A nanobody against bacterial glutaredoxin

An isoleucine on a helix of the target, a bacterial glutaredoxin, sits at the heart of this binding site, with acidic residues nearby and a loop and strand alongside. All structures here are models, and every gain, loss or tie is a calculated estimate rather than a measurement.

Target: MDTTQQRIIDIVKNNNVVLFVKGTEQLPMCGFSSSAISILRACGVENIFTFNVEDENVRQGIREYSNFPTFPQLYVKGEFIGGSDIMVEMYENGELQKVLNA

Starting nanobody: QVQLQESGGGLVQTGGSLRLSCKASGRTSSIRYVAWSRQAPGKQREFVASINIKFDRTYYSGSVKGRFTVSRDNAKETVYLQMNDLKPEDSAVYYCAAYTLRRVRVRGGNPWYWGRGTQVTVSS

The two are predicted to dock like this:
Amino acid sequence: MDTTQQRIIDIVKNNNVVLFVKGTEQLPMCGFSSSAISILRACGVENIFTFNVEDENVRQGIREYSNFPTFPQLYVKGEFIGGSDIMVEMYENGELQKVLNA
Amino acid sequence: QVQLQESGGGLVQTGGSLRLSCKASGRTSSIRYVAWSRQAPGKQREFVASINIKFDRTYYSGSVKGRFTVSRDNAKETVYLQMNDLKPEDSAVYYCAAYTLRRVRVRGGNPWYWGRGTQVTVSS
Repeated sequence: MDTTQQRIIDIVKNNNVVLFVKGTEQLPMCGFSSSAISILRACGVENIFTFNVEDENVRQGIREYSNFPTFPQLYVKGEFIGGSDIMVEMYENGELQKVLNA
Repeated sequence: QVQLQESGGGLVQTGGSLRLSCKASGRTSSIRYVAWSRQAPGKQREFVASINIKFDRTYYSGSVKGRFTVSRDNAKETVYLQMNDLKPEDSAVYYCAAYTLRRVRVRGGNPWYWGRGTQVTVSS
């Protein structure tokens, strides 16, 4: 297991709600990432735990870890939940709220 | 639950083409993404390509971009991987996987379902 995979494991296992986003500090979260943050806030997550992944090697490691090609990526209690479109669907049907309410 | 069956693998010469199929059955309406991955002996499984079922949005790894194309047939519940300009380094077992949205849950994430794989061998 390489250092990148171990880093990803540590992040998702040590934080209850993790949202990986793709960008730099100069590119504010917009579009899909803004939707994901808004949904989490609507579900009562007061501290949004976002990790802005600037390193392409780390971004590629996250894609391989989840087998999911796009950002944002939501993890809850160490489990991959989905990206923004999945979060919208789960919010609309009530399932995201269930996952977040441990 | 979803079952996946890959087909279309085989032996092909360098520069040749193959088309892989991934047929889904079971609760296929729950499928949101289909991905292709591959694994060569002694190597880790690597992402190849994927398609978002709702929007037909595709993604490719850098090693296959421009050579491979993902498509789907809505009526047949089948996703294809068209592989052109094949190289010996493309030799691997190719797996399809479906990311599904769980309809009823108390806790936990959304599951992936994996096929058994199909061998692709590219000779010199």

Residues are numbered sequentially along each chain, without an antibody numbering scheme. Each mutant is made from the best design so far and compared with it, and its mutations are dropped unless described as kept.

1. Q: What do L101I and N110A do in CDR3? A: The mutant is predicted to bind worse. Beforehand, the binder's Leu101 rests against the target's Glu89 and Met90, and its Asn110 hydrogen-bonds to the backbone of the target's Ile81. Isoleucine branches earlier and alanine cannot make that side-chain bond, but the mutant has no reliable placement to show which matters.

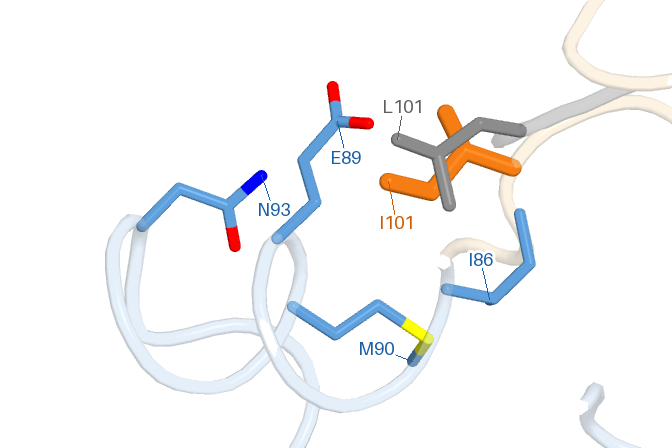
L101I near the target's Ile86, Glu89 and Met90, with the old side chain gray, the new one orange and target residues blue. Here and below, any dashes link polar atoms that lie close in one sampled model; a bond that most other predictions lack is treated as absent in the text.

2. Q: How does Y33F in CDR1 fare with Y99E in CDR3? A: The pair brings a large predicted loss. Both binder tyrosines touch the target's Ile86, with Tyr33 hydrogen-bonding to target Asp85 and Tyr99 to the target's Ile81 backbone. Phenylalanine lacks the hydroxyl, and glutamate puts charge on a greasy patch. Either could explain why the model cannot settle on a pose.

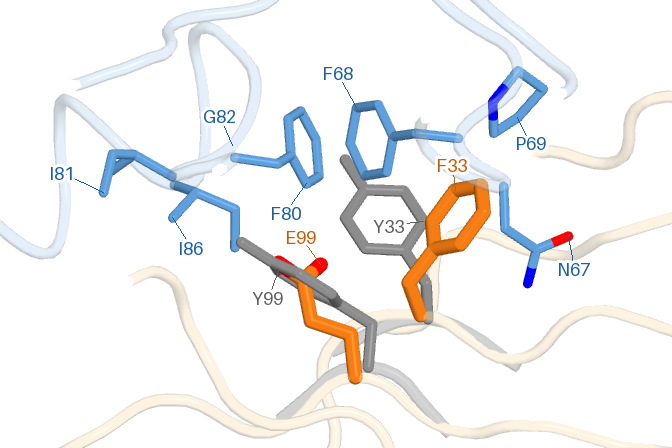
Y33F and Y99E laid onto the earlier pose, near the target's Phe68, Phe80, Ile81 and Ile86.

3. Q: What about L101F and R103H in CDR3? A: This mutant is a far poorer predicted binder, with an uncertain pose. A rigid ring replaces the binder's leucine against target Glu89 and Met90, while the binder's Arg103 only grazes target Glu95 to begin with. Crowding is plausible, though neither mutation is isolated.

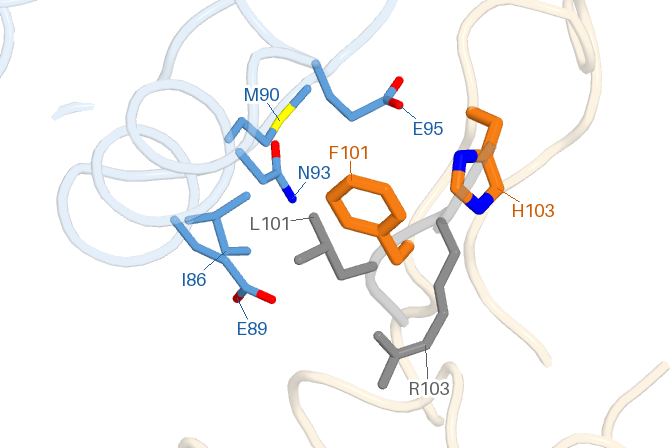
L101F and R103H near the target's Glu89, Met90 and Glu95.

4. Q: What happens with G109E alone, in CDR3? A: It is expected to hurt badly. The backbone of the binder's Gly109 hydrogen-bonds to the target's Glu79, and the mutant has no dependable pose. With its present neighbours, this stretch of loop may need glycine's flexibility, or may hold the new acid too near the target's.

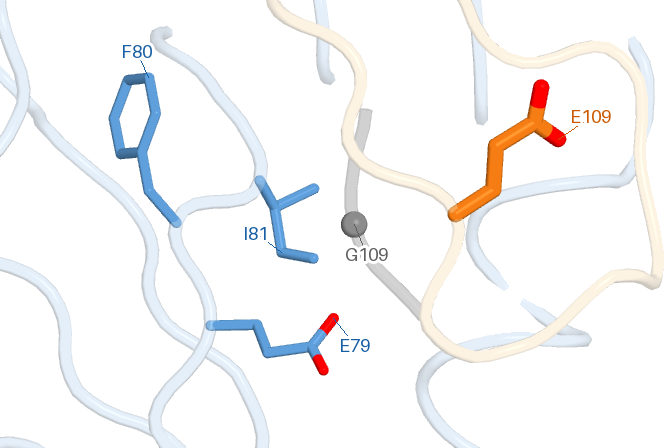
G109E laid onto the earlier pose, beside the target's Glu79, Phe80 and Ile81.

5. Q: And V106I, also in CDR3? A: Predicted binding is essentially unchanged. Neither side chain keeps in contact with the target, so the extra carbon seems to have nothing to act on. Valine stays.

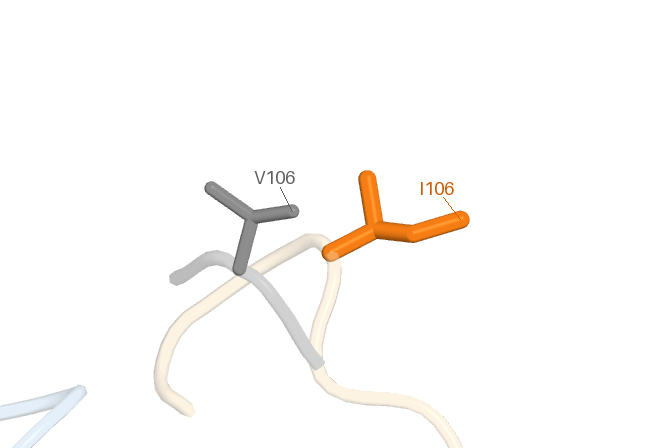
V106I, with no target residue close enough to draw.

6. Q: How do Y99Q, R103E and N110G combine in CDR3? A: They are predicted to impair binding severely, and the pose becomes unreliable. The binder loses the ring lying against target Phe80 and Ile86, gives up the asparagine that bonds to target Ile81, and gains an acid near target Glu95. Their separate effects cannot be told apart.

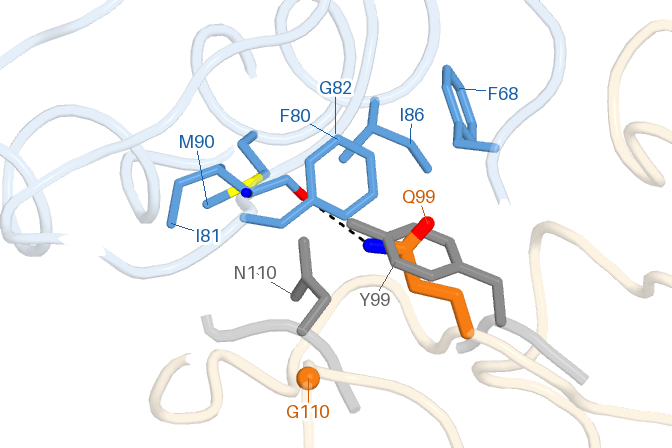
Y99Q and N110G near the target's Phe80, Ile81 and Ile86.

7. Q: What follows from Y33H in CDR1? A: The mutant is predicted to bind far worse, and cannot be placed with confidence. The binder's Tyr33 lies against target Phe68 and Ile86 while hydrogen-bonding to Asp85. Histidine can form hydrogen bonds too, but is probably too short and polar to do both jobs.

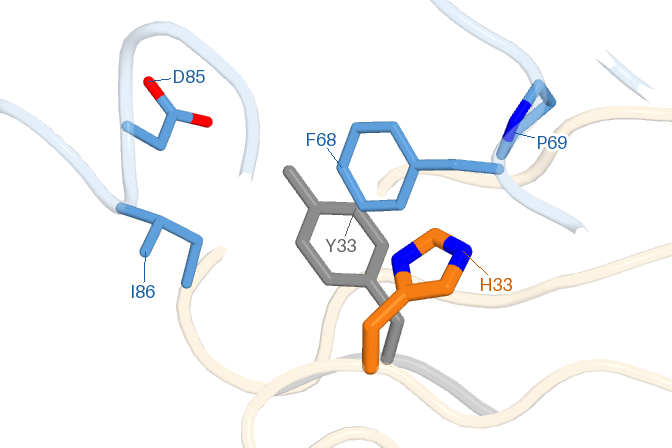
Y33H among the target's Phe68, Pro69, Asp85 and Ile86.

8. Q: What do K54R and R57S do in CDR2? A: They give a predicted gain, and both are kept. The binder's Lys54 has no lasting contact, whereas Arg54 forms a salt bridge with the target's Glu89. Binder position 57 stays clear of the target either way. Arginine's longer reach is a likely explanation, although it is not tested alone.

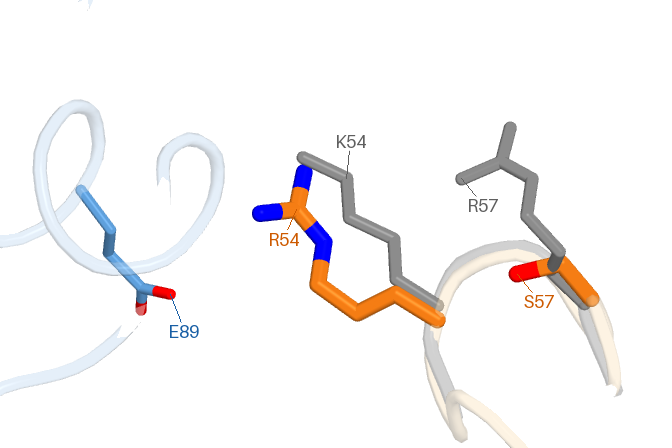
K54R and R57S, with the target's Glu89.

9. Q: How does F55D in CDR2 fare with G109E and N110G in CDR3? A: The mutant is a better predicted binder, and all three are kept. In the binder, position 55 remains out of contact, Glu109 only brushes target Glu79, and Gly110 gives up the bond to target Ile81. The binder's Arg105 loses its salt bridge to target Glu95, but its Pro111 now settles against target Phe80. Since G109E alone is a large predicted loss, context matters: perhaps the neighbouring glycine restores flexibility and lets the loop rearrange.

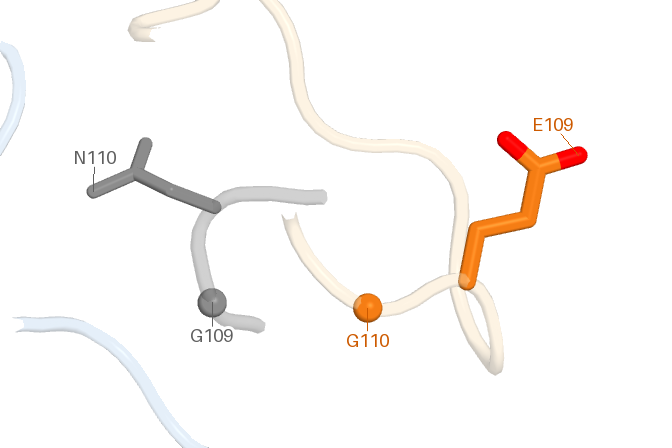
N110G and G109E, with the old binder laid onto the new pose and no target residue close enough to draw.

10. Q: What does Y33A do in CDR1? A: It causes a large predicted loss, with no trustworthy pose. Alanine removes both the ring against target Phe68 and Ile86 and the hydroxyl that reaches target Asp85. As with histidine, a smaller residue seems unable to span this spot.

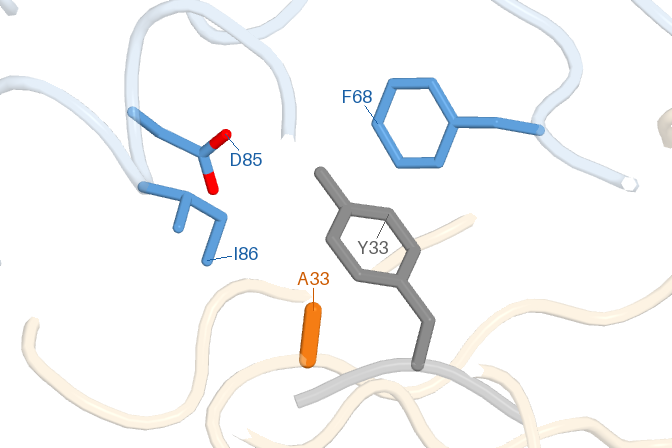
Y33A beside the target's Phe68, Asp85 and Ile86.

11. Q: What about Y99W in CDR3? A: It is expected to hurt greatly, leaving the placement unresolved. The binder's Tyr99 fits against target Phe80, Ile81 and Ile86 and bonds to the Ile81 backbone. Tryptophan is bulkier and lacks the hydroxyl, which suggests that an aromatic ring is not enough here.

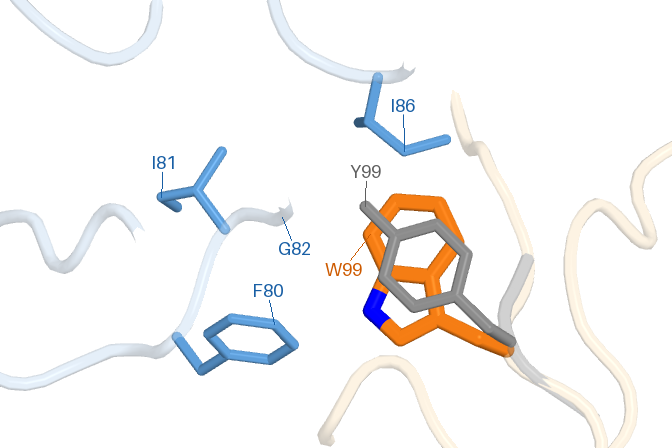
Y99W near the target's Phe80, Ile81, Gly82 and Ile86.

12. Q: How does Y59F in CDR2 fare with L101D and R105E in CDR3? A: The result is a far poorer predicted binder with no settled pose. The binder's Tyr59 touches target Pro69 and hydrogen-bonds to target Arg63, which phenylalanine's side chain cannot do. Aspartate replaces the leucine facing target Glu89 and Met90, and glutamate replaces an arginine skimming target Ile81 and Val99. Repulsion from this acidic surface may contribute.

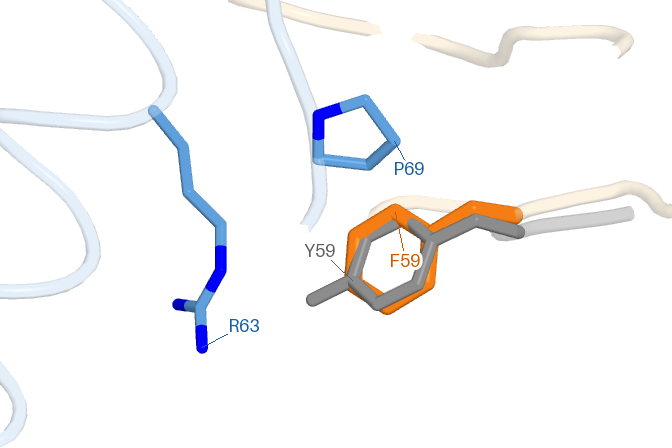
Y59F beside the target's Arg63 and Pro69.

13. Q: What comes of S50A in CDR2 with L101F and R103L in CDR3? A: The mutant is predicted to bind much worse. The binder's Ala50 sits more snugly on target Pro69, and its Phe101 reaches target Asn93 as well as Glu89 and Met90. However, its Leu103 loses touch with the target and its Tyr59 no longer bonds to target Arg63. The contacts do not readily explain so large a drop.

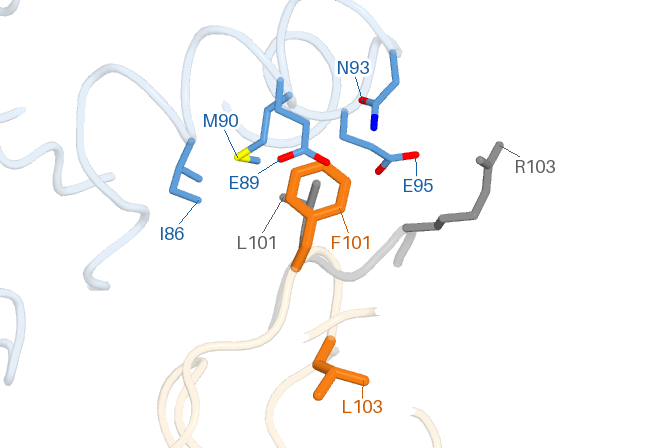
L101F and R103L near the target's Glu89, Met90, Asn93 and Glu95.

14. Q: What do Y59I in CDR2 and R105F in CDR3 do? A: They are predicted to impair binding. The binder's Phe105 nestles against target Ile81, Met90 and Val99, but its Ile59 holds only target Pro69, losing Arg63. Binder Arg102 gains a bond to the target's Phe80 backbone, while framework Ser37 and Phe47 lose theirs to target Asn67 and Glu64. The lost polar contacts may outweigh the gains.

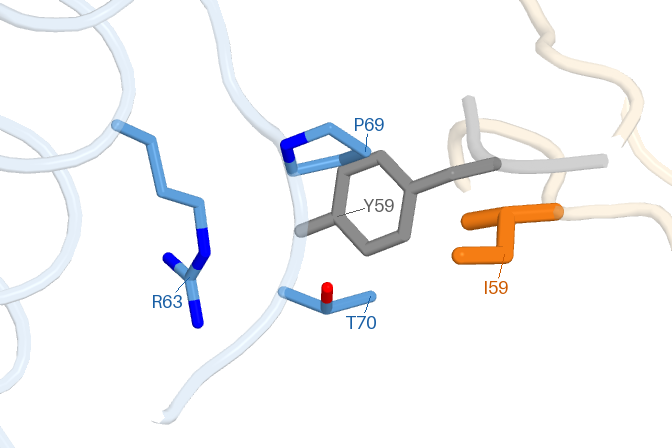
Y59I near the target's Arg63, Pro69 and Thr70.

15. Q: How does R54K in CDR2 fare with R103L and W112F in CDR3? A: Together they give a predicted loss. The binder's Lys54 drops the salt bridge to target Glu89, and its position 103 still only grazes target Glu95. Binder Phe112 keeps target Asn67 and trades Phe68 for Phe80, but lacks the ring NH for tryptophan's bond to the target's Ser66 backbone. Either missing polar link could be responsible.

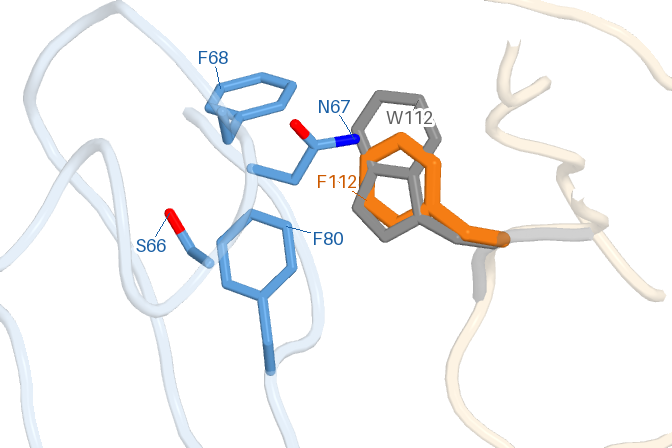
W112F among the target's Ser66, Asn67, Phe68 and Phe80.

16. Q: What happens with P111A in CDR3? A: It is expected to hurt substantially. The binder's Pro111 rests on the target's Phe80, which alanine hardly reaches, and added contact between binder Arg32 and target Glu89 does not compensate. Proline probably supplies both a nonpolar surface and a stiffer loop.

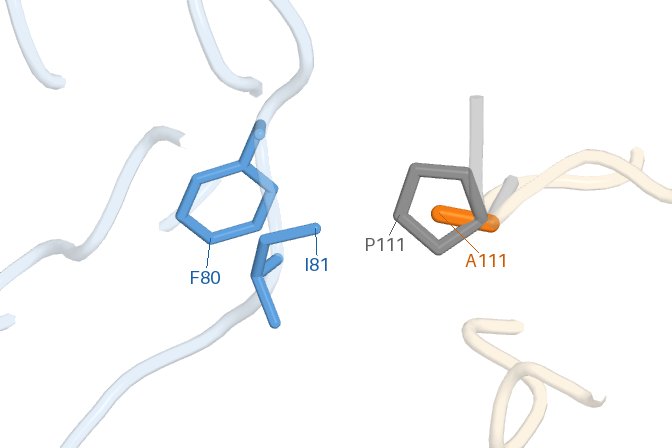
P111A beside the target's Phe80 and Ile81.

17. Q: And T100S in CDR3? A: It is predicted to improve binding, and is kept. Neither residue has a lasting target contact, yet the binder's Leu101 now reaches target Ile86 and its Val104 meets target Ile81 and Met90. Removing a methyl group may let the loop settle closer.

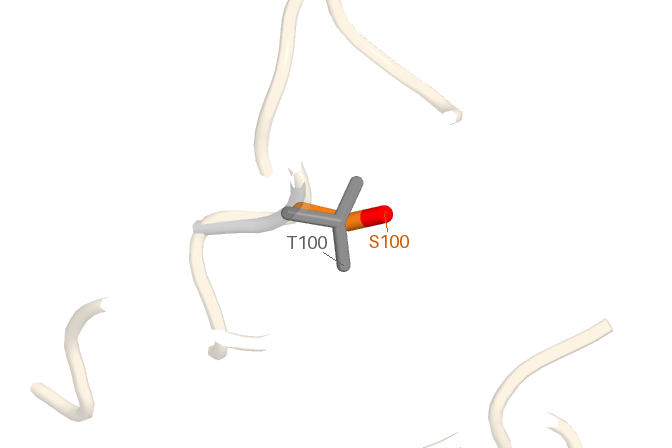
T100S, with no target residue close enough to draw.

The best design overall is mutant 17, carrying K54R, F55D, R57S, T100S, G109E and N110G. It is predicted to bind far better than the starting nanobody, and its interface is modelled with confidence.

Final nanobody: QVQLQESGGGLVQTGGSLRLSCKASGRTSSIRYVAWSRQAPGKQREFVASINIRDDSTYYSGSVKGRFTVSRDNAKETVYLQMNDLKPEDSAVYYCAAYSLRRVRVRGEGPWYWGRGTQVTVSS

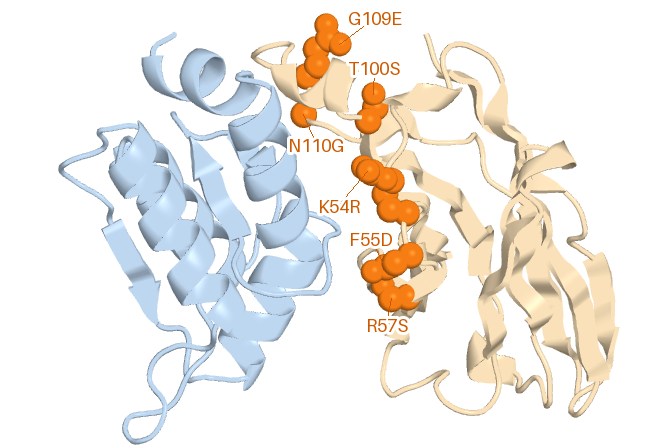
The final complex, with the target pale blue, the binder pale orange and side chains that differ from the start as orange spheres.

The predictions favor a binder that surrounds the target's Ile86 with nonpolar surface and anchors it with hydrogen bonds. The clearest preferences, backed by single mutations, are binder Tyr33 against target Phe68 and Asp85, Tyr99 against target Ile81, and Pro111 on target Phe80. The binder's Leu101 and Val104 cover the target's Met90, and a small Ser100 seems to help them fit.

Around that core, the models favor binder arginines facing target acids: Arg32 and Arg54 at Glu89, Arg105 at Glu95 and Arg107 at Glu79. Binder Tyr59 and Trp112 hold the target's loop from Asn67 to Thr70. The evidence for these positions is weaker, resting on contacts or combined mutations.

The predictions argue against replacing the two central tyrosines or the proline, introducing Glu109 without its accompanying mutations, or giving up hydrogen bonds for extra greasy contact. Every mutant that replaces Leu101 is also a poorer predicted binder, though each carries other changes too.